Sequence changes in a nanobody directed against YaaA

The target was the bacterial S4 domain-containing protein YaaA.

Target sequence: MVETVVVDNEITLGQFLKNEAIIESGGQAKWFLQDFEVLLNGERETRRGKKLAHQDRIDIPEIPEIDSFIIAYQGEE

Starting nanobody, numbered sequentially along the chain: QLQLVESGGGLVQAGGSMRLSCAASRNIINDPVGWHRQAPGKQRELVAKINGDRTAYADSVKGRFTISRDNTKNTVYLQMNSLKVEDTAVYYCAAWVPAEHKQYWGQGTQVTVSS

This is the structural model for those sequences.
Amino acid sequence: MVETVVVDNEITLGQFLKNEAIIESGGQAKWFLQDFEVLLNGERETRRGKKLAHQDRIDIPEIPEIDSFIIAYQGEE
Amino acid sequence: QLQLVESGGGLVQAGGSMRLSCAASRNIINDPVGWHRQAPGKQRELVAKINGDRTAYADSVKGRFTISRDNTKNTVYLQMNSLKVEDTAVYYCAAWVPAEHKQYWGQGTQVTVSS
């Protein structure tokens, strides 16, 4: 299932993982990205500071219980 | 530390119904949970998941299987209706626990659908 996540302001991958309650804190983002494959538009991304763009797709294939996501910035439809 | 125990499997005739239970050793109300299955010689596949109020299903089971949660019992269910021989598999419960940065698996329960 793919969830569209609407954001008001620039968000990084690490902030996104925290905001979606995939991890509990931003500090966990480094370890999560090392331990699990996170795909940004189909390619593994390991940088928690990676800025997400409008319509970016995020998948976490090793944990299928977690949804896939599409990022939508408010006002950029 | 989290333990997941599946139950409810067994032998059932095609067209029949069965309900699987995944009992958790503690509260998992906020954790994503899924039911997977693995048939002999095949890869394990997710068949249903629940995350908060959202549910999703594999195309092969849509309309026949329903995942649900009873938070007072720390239990996630898989209601399986209109069972087919191809539903024969070991069914596993899995949960992602953000607080522990860990995925937990049960040991599985066998479902056998006879023609």

All structures were computed models, and all binding outcomes were predicted from them rather than measured.

In round 1, when binder glycine 34 was changed to tyrosine in CDR1 and arginine 54 to glutamate in CDR2, predicted binding went down. Neither the starting design nor the variant could be placed reliably on the target, so no contact explained the decline.

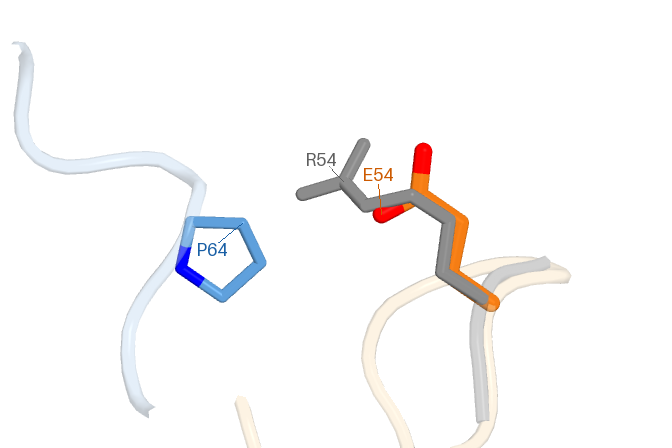
Arginine 54 to glutamate near target Pro64, with the old binder laid onto the new pose, the old side chain gray, the new one orange and the target blue. Only one of the repeated predictions is pictured each time, with dashes for its possible hydrogen bonds; the text follows the consensus of the predictions, so the two can differ.

In round 2, changing glycine 34 to glutamate and, in CDR3, alanine 99 to phenylalanine produced weaker predicted binding. The binding geometry again remained uncertain, and the starting design was retained.

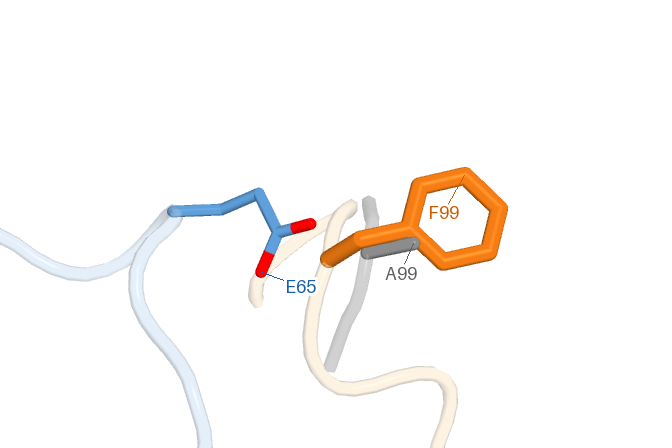
Alanine 99 to phenylalanine near target Glu65, with the old binder laid onto the new pose.

Once alanine 99 to glycine and histidine 101 to phenylalanine were introduced in round 3, the predicted interaction persisted largely unaltered. These CDR3 changes yielded no dependable model of the complex and were not kept.

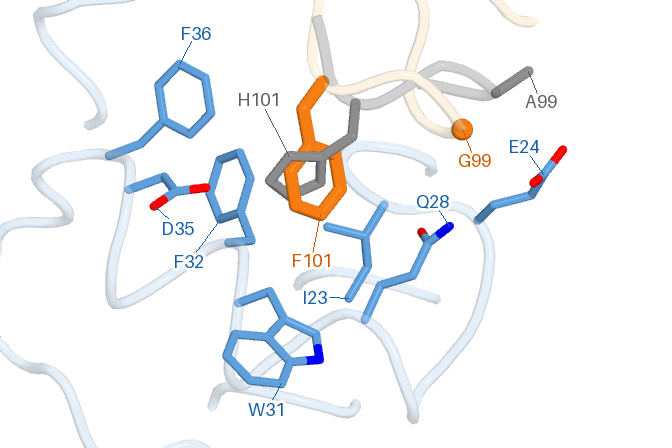
Histidine 101 to phenylalanine and alanine 99 to glycine, with target Ile23, Glu24, Gln28 and Phe32.

In round 4, the binder bearing histidine 101 to leucine was predicted to stick far better than the starting design. It now adopted a credible pose, with Leu101 resting against target Ile23 and the helical residues Gln28 and Phe32. An aliphatic side chain probably suited this largely nonpolar patch better than polar histidine. Shape may also have mattered, since phenylalanine had not helped when paired with Gly99. This variant became the best design so far.

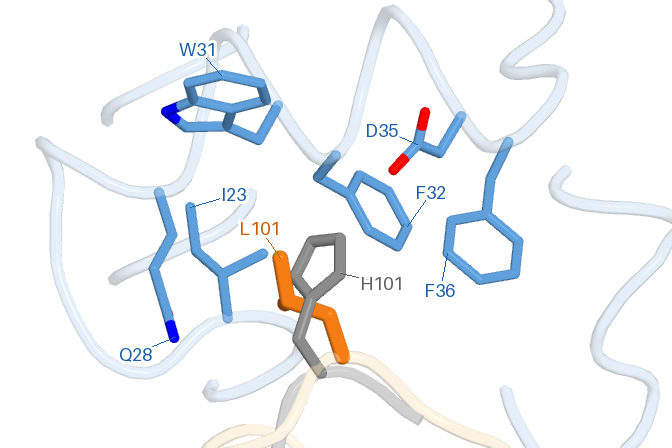
Histidine 101 to leucine, with target Ile23, Gln28, Trp31 and Phe32.

When round 5 changed alanine 58 to aspartate and leucine 101 to valine, predicted binding fell. Binder position 58, in CDR2, made no consistent contact in either form. Val101 still met target Gln28 and Phe32 but no longer reached Ile23. Binder Pro98 also lost its backbone hydrogen bond to target Gln28, while binder Ala99 gained contact with target Glu24. Valine may have been too short, although its effect was not isolated.

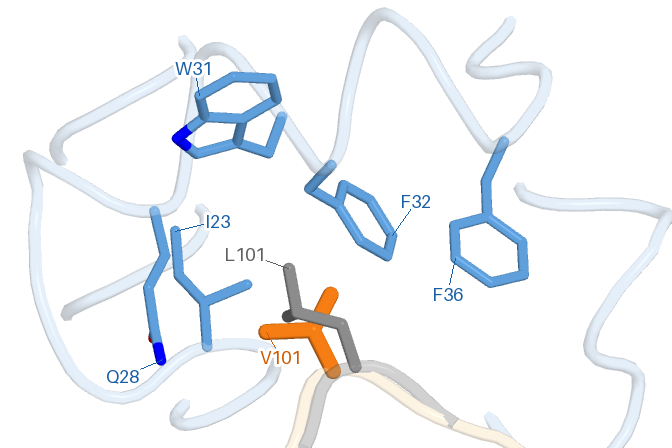
Leucine 101 to valine, with target Ile23, Gln28 and Phe32.

In round 6, lysine 49 to aspartate produced much weaker predicted binding. This CDR2 lysine had lain against target Met1 and Glu65, donated a hydrogen bond to the Pro64 backbone and formed a salt bridge with Asp67. With aspartate, the binder had no well-defined placement, plausibly because a negative charge now faced an acidic loop.

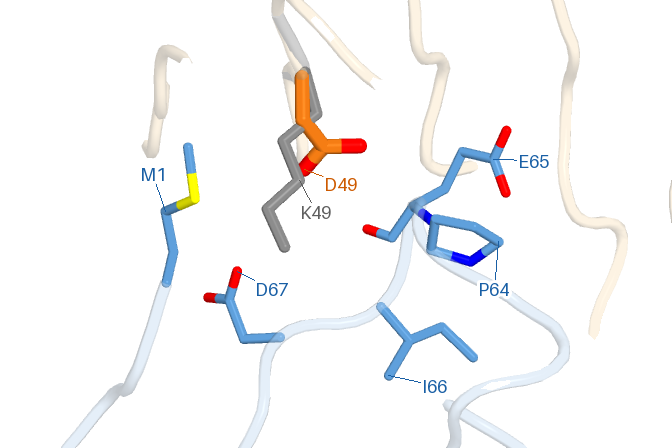
Lysine 49 to aspartate, laid onto the earlier pose, with target Met1, Pro64, Glu65 and Asp67.

Once proline 98 to histidine and glutamine 103 to arginine were introduced into CDR3 in round 7, the predicted interaction weakened. His98 retained proline's contacts with target Ile22 and Ile23 and added Ala21 and Glu24, but lost the backbone hydrogen bond to Gln28. Arg103 replaced a hydrogen bond to target Glu65 with a salt bridge and leaned on Pro64. Losing the backbone bond or proline's rigidity may have outweighed these additions, but either change could have been responsible.

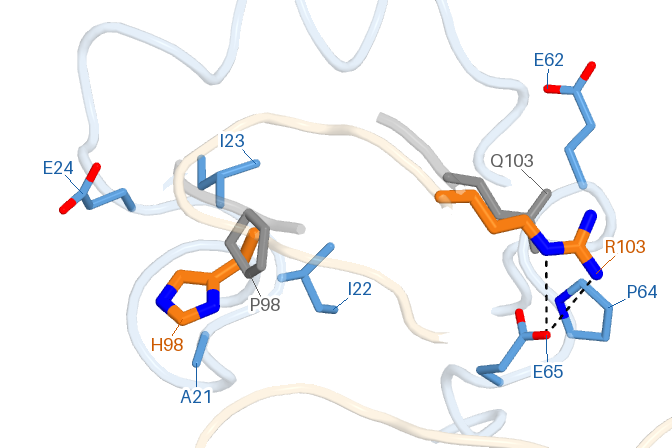
Proline 98 to histidine and glutamine 103 to arginine, with target Ala21 through Glu24, Pro64 and Glu65.

In round 8, the binder bearing lysine 49 to valine was predicted to bind far worse than the best design so far. Valine could not supply lysine's bonds to target Pro64 and Asp67, and no reliable pose emerged. Because a neutral replacement was also costly, charge repulsion alone seemed insufficient to explain round 6; lysine's reach and positive charge probably mattered in themselves.

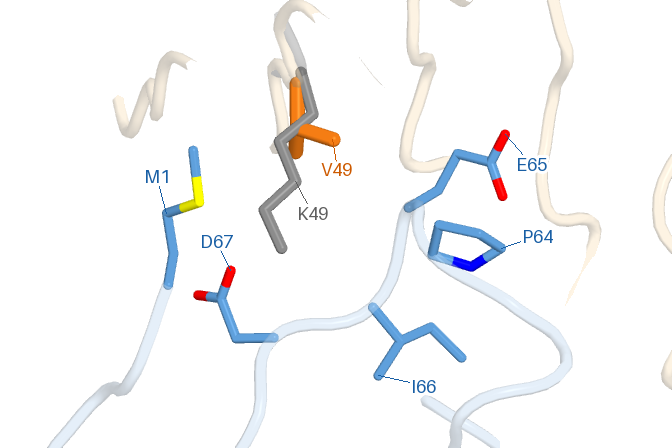
Lysine 49 to valine, laid onto the earlier pose, with target Met1, Pro64, Glu65 and Asp67.

When round 9 changed asparagine 30 to aspartate and tryptophan 96 to phenylalanine, predicted binding dropped sharply. Binder position 30, in CDR1, had no stable contact before or after. In CDR3, Phe96 retained tryptophan's hydrophobic contacts with target Phe32, Phe36, Ile63 and Ile66 but could not donate its hydrogen bond to the Ile22 backbone. Binder Pro98 and Ala99 lost their backbone bonds to target Gln28, and Pro98 left target Ile23, although binder Pro32 gained contact with target Ile66. The missing donor was a likely cause, though the added charge could not be excluded.

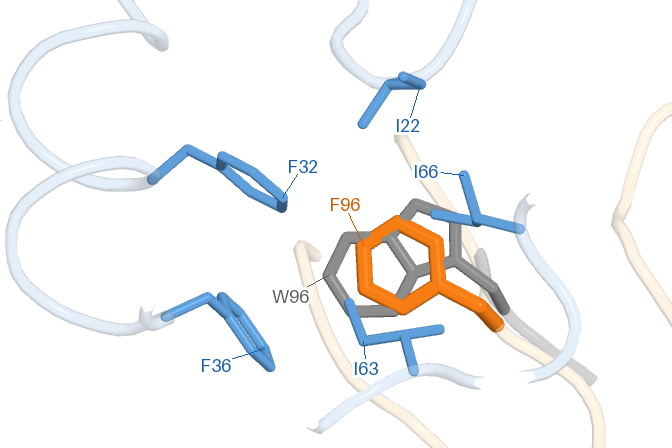
Tryptophan 96 to phenylalanine, with target Ile22, Phe32, Phe36, Ile63 and Ile66.

In round 10, alanine 99 to aspartate produced weaker predicted binding. The backbone hydrogen bond to target Gln28 survived, but the new side chain lay against target Glu24. Bringing two carboxylates together was probably unfavorable, and the round 4 variant remained the best design so far.

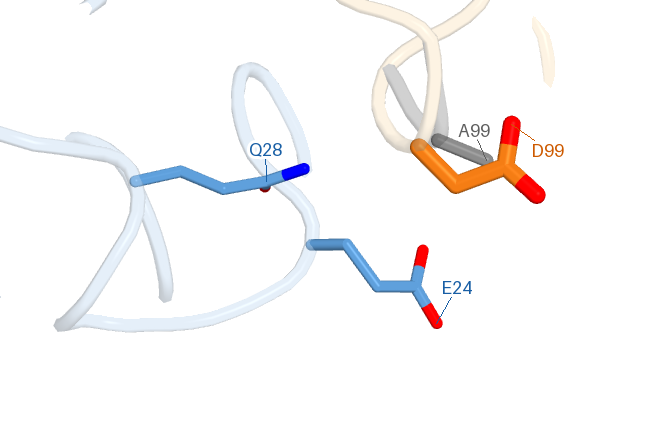
Alanine 99 to aspartate, with target Glu24 and Gln28.

Once alanine 94 to arginine and tryptophan 96 to tyrosine were introduced in round 11, the predicted interaction strengthened. Whereas Ala94 in CDR3 had only grazed target Glu65, Arg94 lay against it, formed a salt bridge with it and hydrogen-bonded to the target Glu62 backbone. Tyr96 preserved both the hydrophobic contacts and the bond to target Ile22, consistent with its having a hydroxyl donor that phenylalanine lacked. Binder Pro32 gained contact with target Ile66, while binder His36 lost its packing against target Pro64 and binder Pro98 left target Ile22 and Ile23. Both changes were carried forward, although this round did not separate their contributions.

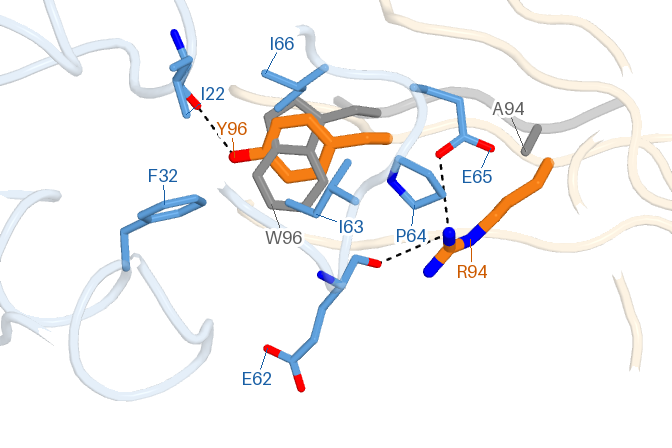
Tryptophan 96 to tyrosine and alanine 94 to arginine, with target Ile22, Phe32, Glu62 and Glu65.

In round 12, the binder bearing the reversal of tyrosine 96 to tryptophan was predicted to stick less well than the best design so far. Both rings contacted the same target residues. Binder Pro98 regained target Ile22 and Ile23 and bonded to Gln28, while binder Pro32 lost target Ile66. Tyrosine was thus preferred in the presence of Arg94, although the contacts did not clearly show why.

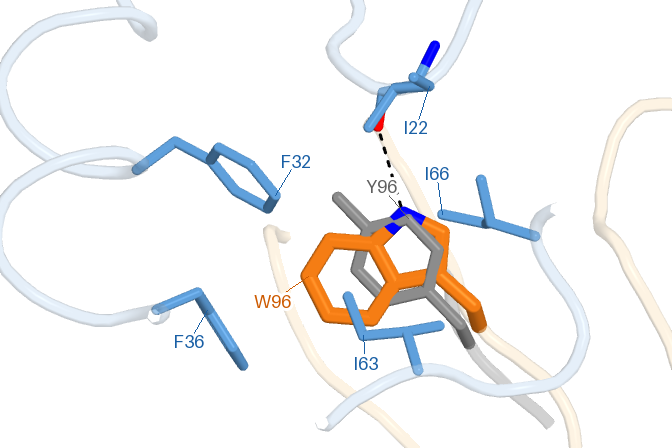
Tyrosine 96 to tryptophan, with target Ile22, Phe32, Phe36, Ile63 and Ile66.

When round 13 combined tyrosine 96 to tryptophan with glutamine 103 to methionine, predicted binding stayed about the same. Trp96 kept tyrosine's partners, and binder Pro98 made the same gains as in round 12. Gln103 had rested against target Phe36, whereas Met103 only brushed target Glu62. Methionine apparently offset the cost of tryptophan, which its own sparse contact did not explain. Neither change was kept.

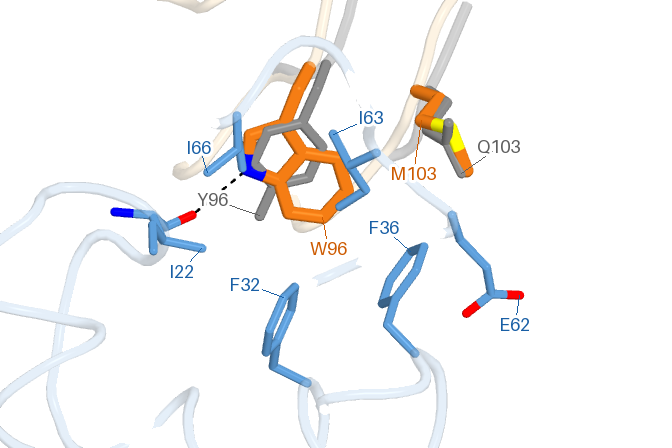
Tyrosine 96 to tryptophan and glutamine 103 to methionine, with target Ile22, Phe32, Phe36 and Glu62.

In round 14, valine 33 to glutamate together with leucine 101 to tryptophan produced far weaker predicted binding. Val33 in CDR1 had lightly touched target Glu65, and Leu101 had nestled among target Ile23, Gln28, Trp31 and Phe32. The variant could not be positioned with confidence. Repulsion from the acidic loop, crowding by the bulky indole, or both may have contributed.

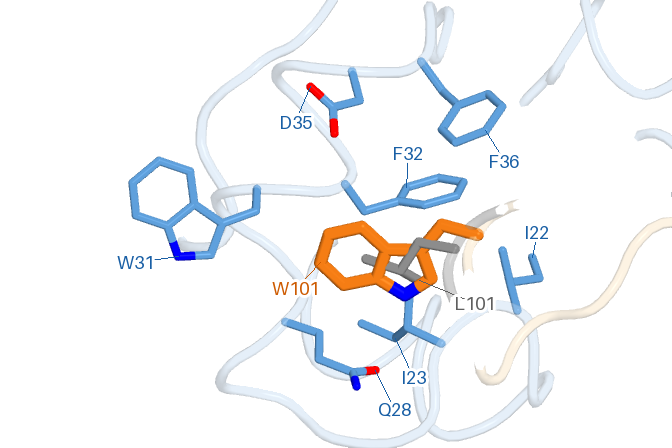
Leucine 101 to tryptophan, with target Ile23, Gln28, Trp31 and Phe32.

Once tyrosine 96 to glycine was introduced in round 15, the predicted interaction weakened greatly, and the pose became uncertain. The change removed the ring that had met target Phe32, Phe36, Ile63 and Ile66, along with the donor to the Ile22 backbone. This suggested that the side chain anchored CDR3, although glycine may also have loosened the loop.

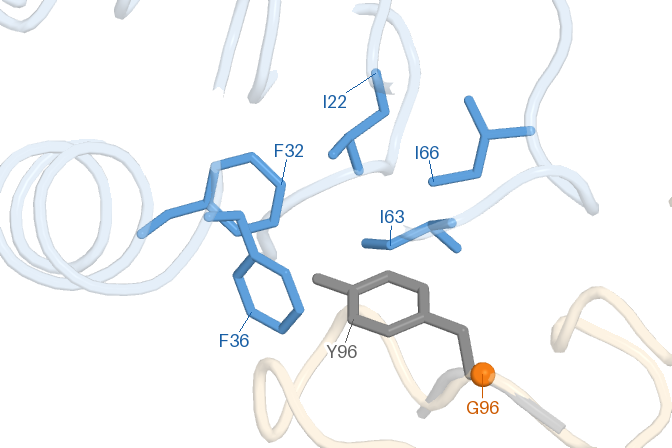
Tyrosine 96 to glycine, laid onto the earlier pose, with target Ile22, Phe32, Phe36, Ile63 and Ile66.

In round 16, the binder bearing lysine 49 to methionine and leucine 101 to valine was predicted to bind far worse than the best design so far, and it had no trustworthy pose. Methionine approximated lysine's length but could not reproduce its bonds to target Pro64 and Asp67, while valine offered less reach toward target Ile23 and Trp31. The result agreed with earlier rounds at both positions without distinguishing between them.

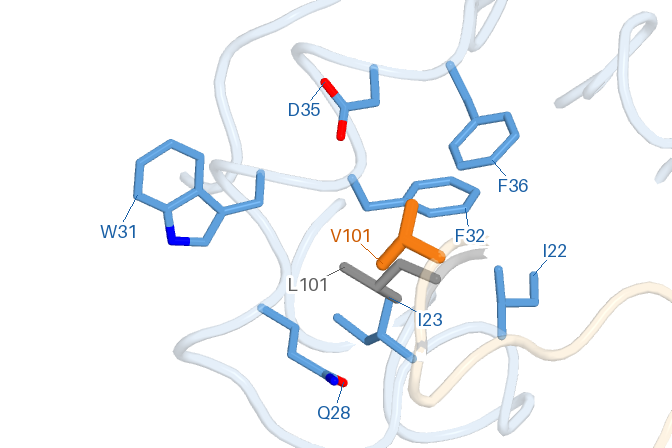
Leucine 101 to valine, laid onto the earlier pose, with target Ile23, Gln28, Trp31 and Phe32.

The best design overall came from round 11 and combined alanine 94 to arginine, tryptophan 96 to tyrosine and histidine 101 to leucine. It was predicted to bind far better than the starting design, with moderate confidence in the modeled interface.

Final sequence: QLQLVESGGGLVQAGGSMRLSCAASRNIINDPVGWHRQAPGKQRELVAKINGDRTAYADSVKGRFTISRDNTKNTVYLQMNSLKVEDTAVYYCRAYVPAELKQYWGQGTQVTVSS

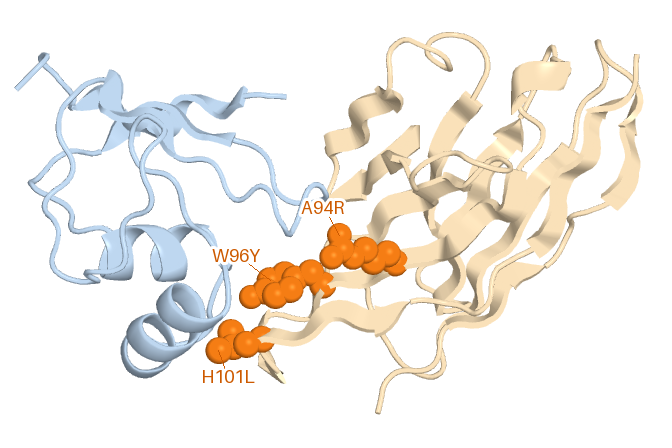
The final complex, with the target pale blue, the binder pale orange and side chains differing from the start as orange spheres.

Overall, the predictions favored a binder that engaged both a hydrophobic surface and an acidic loop on YaaA. On the hydrophobic surface, they favored an aromatic hydrogen-bond donor at binder position 96, tyrosine in the best design, able to contact target Phe32, Phe36, Ile63 and Ile66 while bonding to the Ile22 backbone. At binder position 101, they favored a medium-sized aliphatic leucine against target Ile23, Gln28, Trp31 and Phe32. Along the target loop from Glu62 to Asp67, they favored positive and polar partners, most clearly Lys49. Binder Arg94 and framework His36 engaged target Glu65, and binder Arg54 paired with target Glu3 and Asp67, although none of these three was changed alone. The predictions disfavored replacing Lys49, removing the ring at position 96 and placing an acid beside target Glu24. Less directly, paired changes argued against losing the donor at position 96, putting valine or tryptophan at position 101 and adding further negative charge near the acidic loop.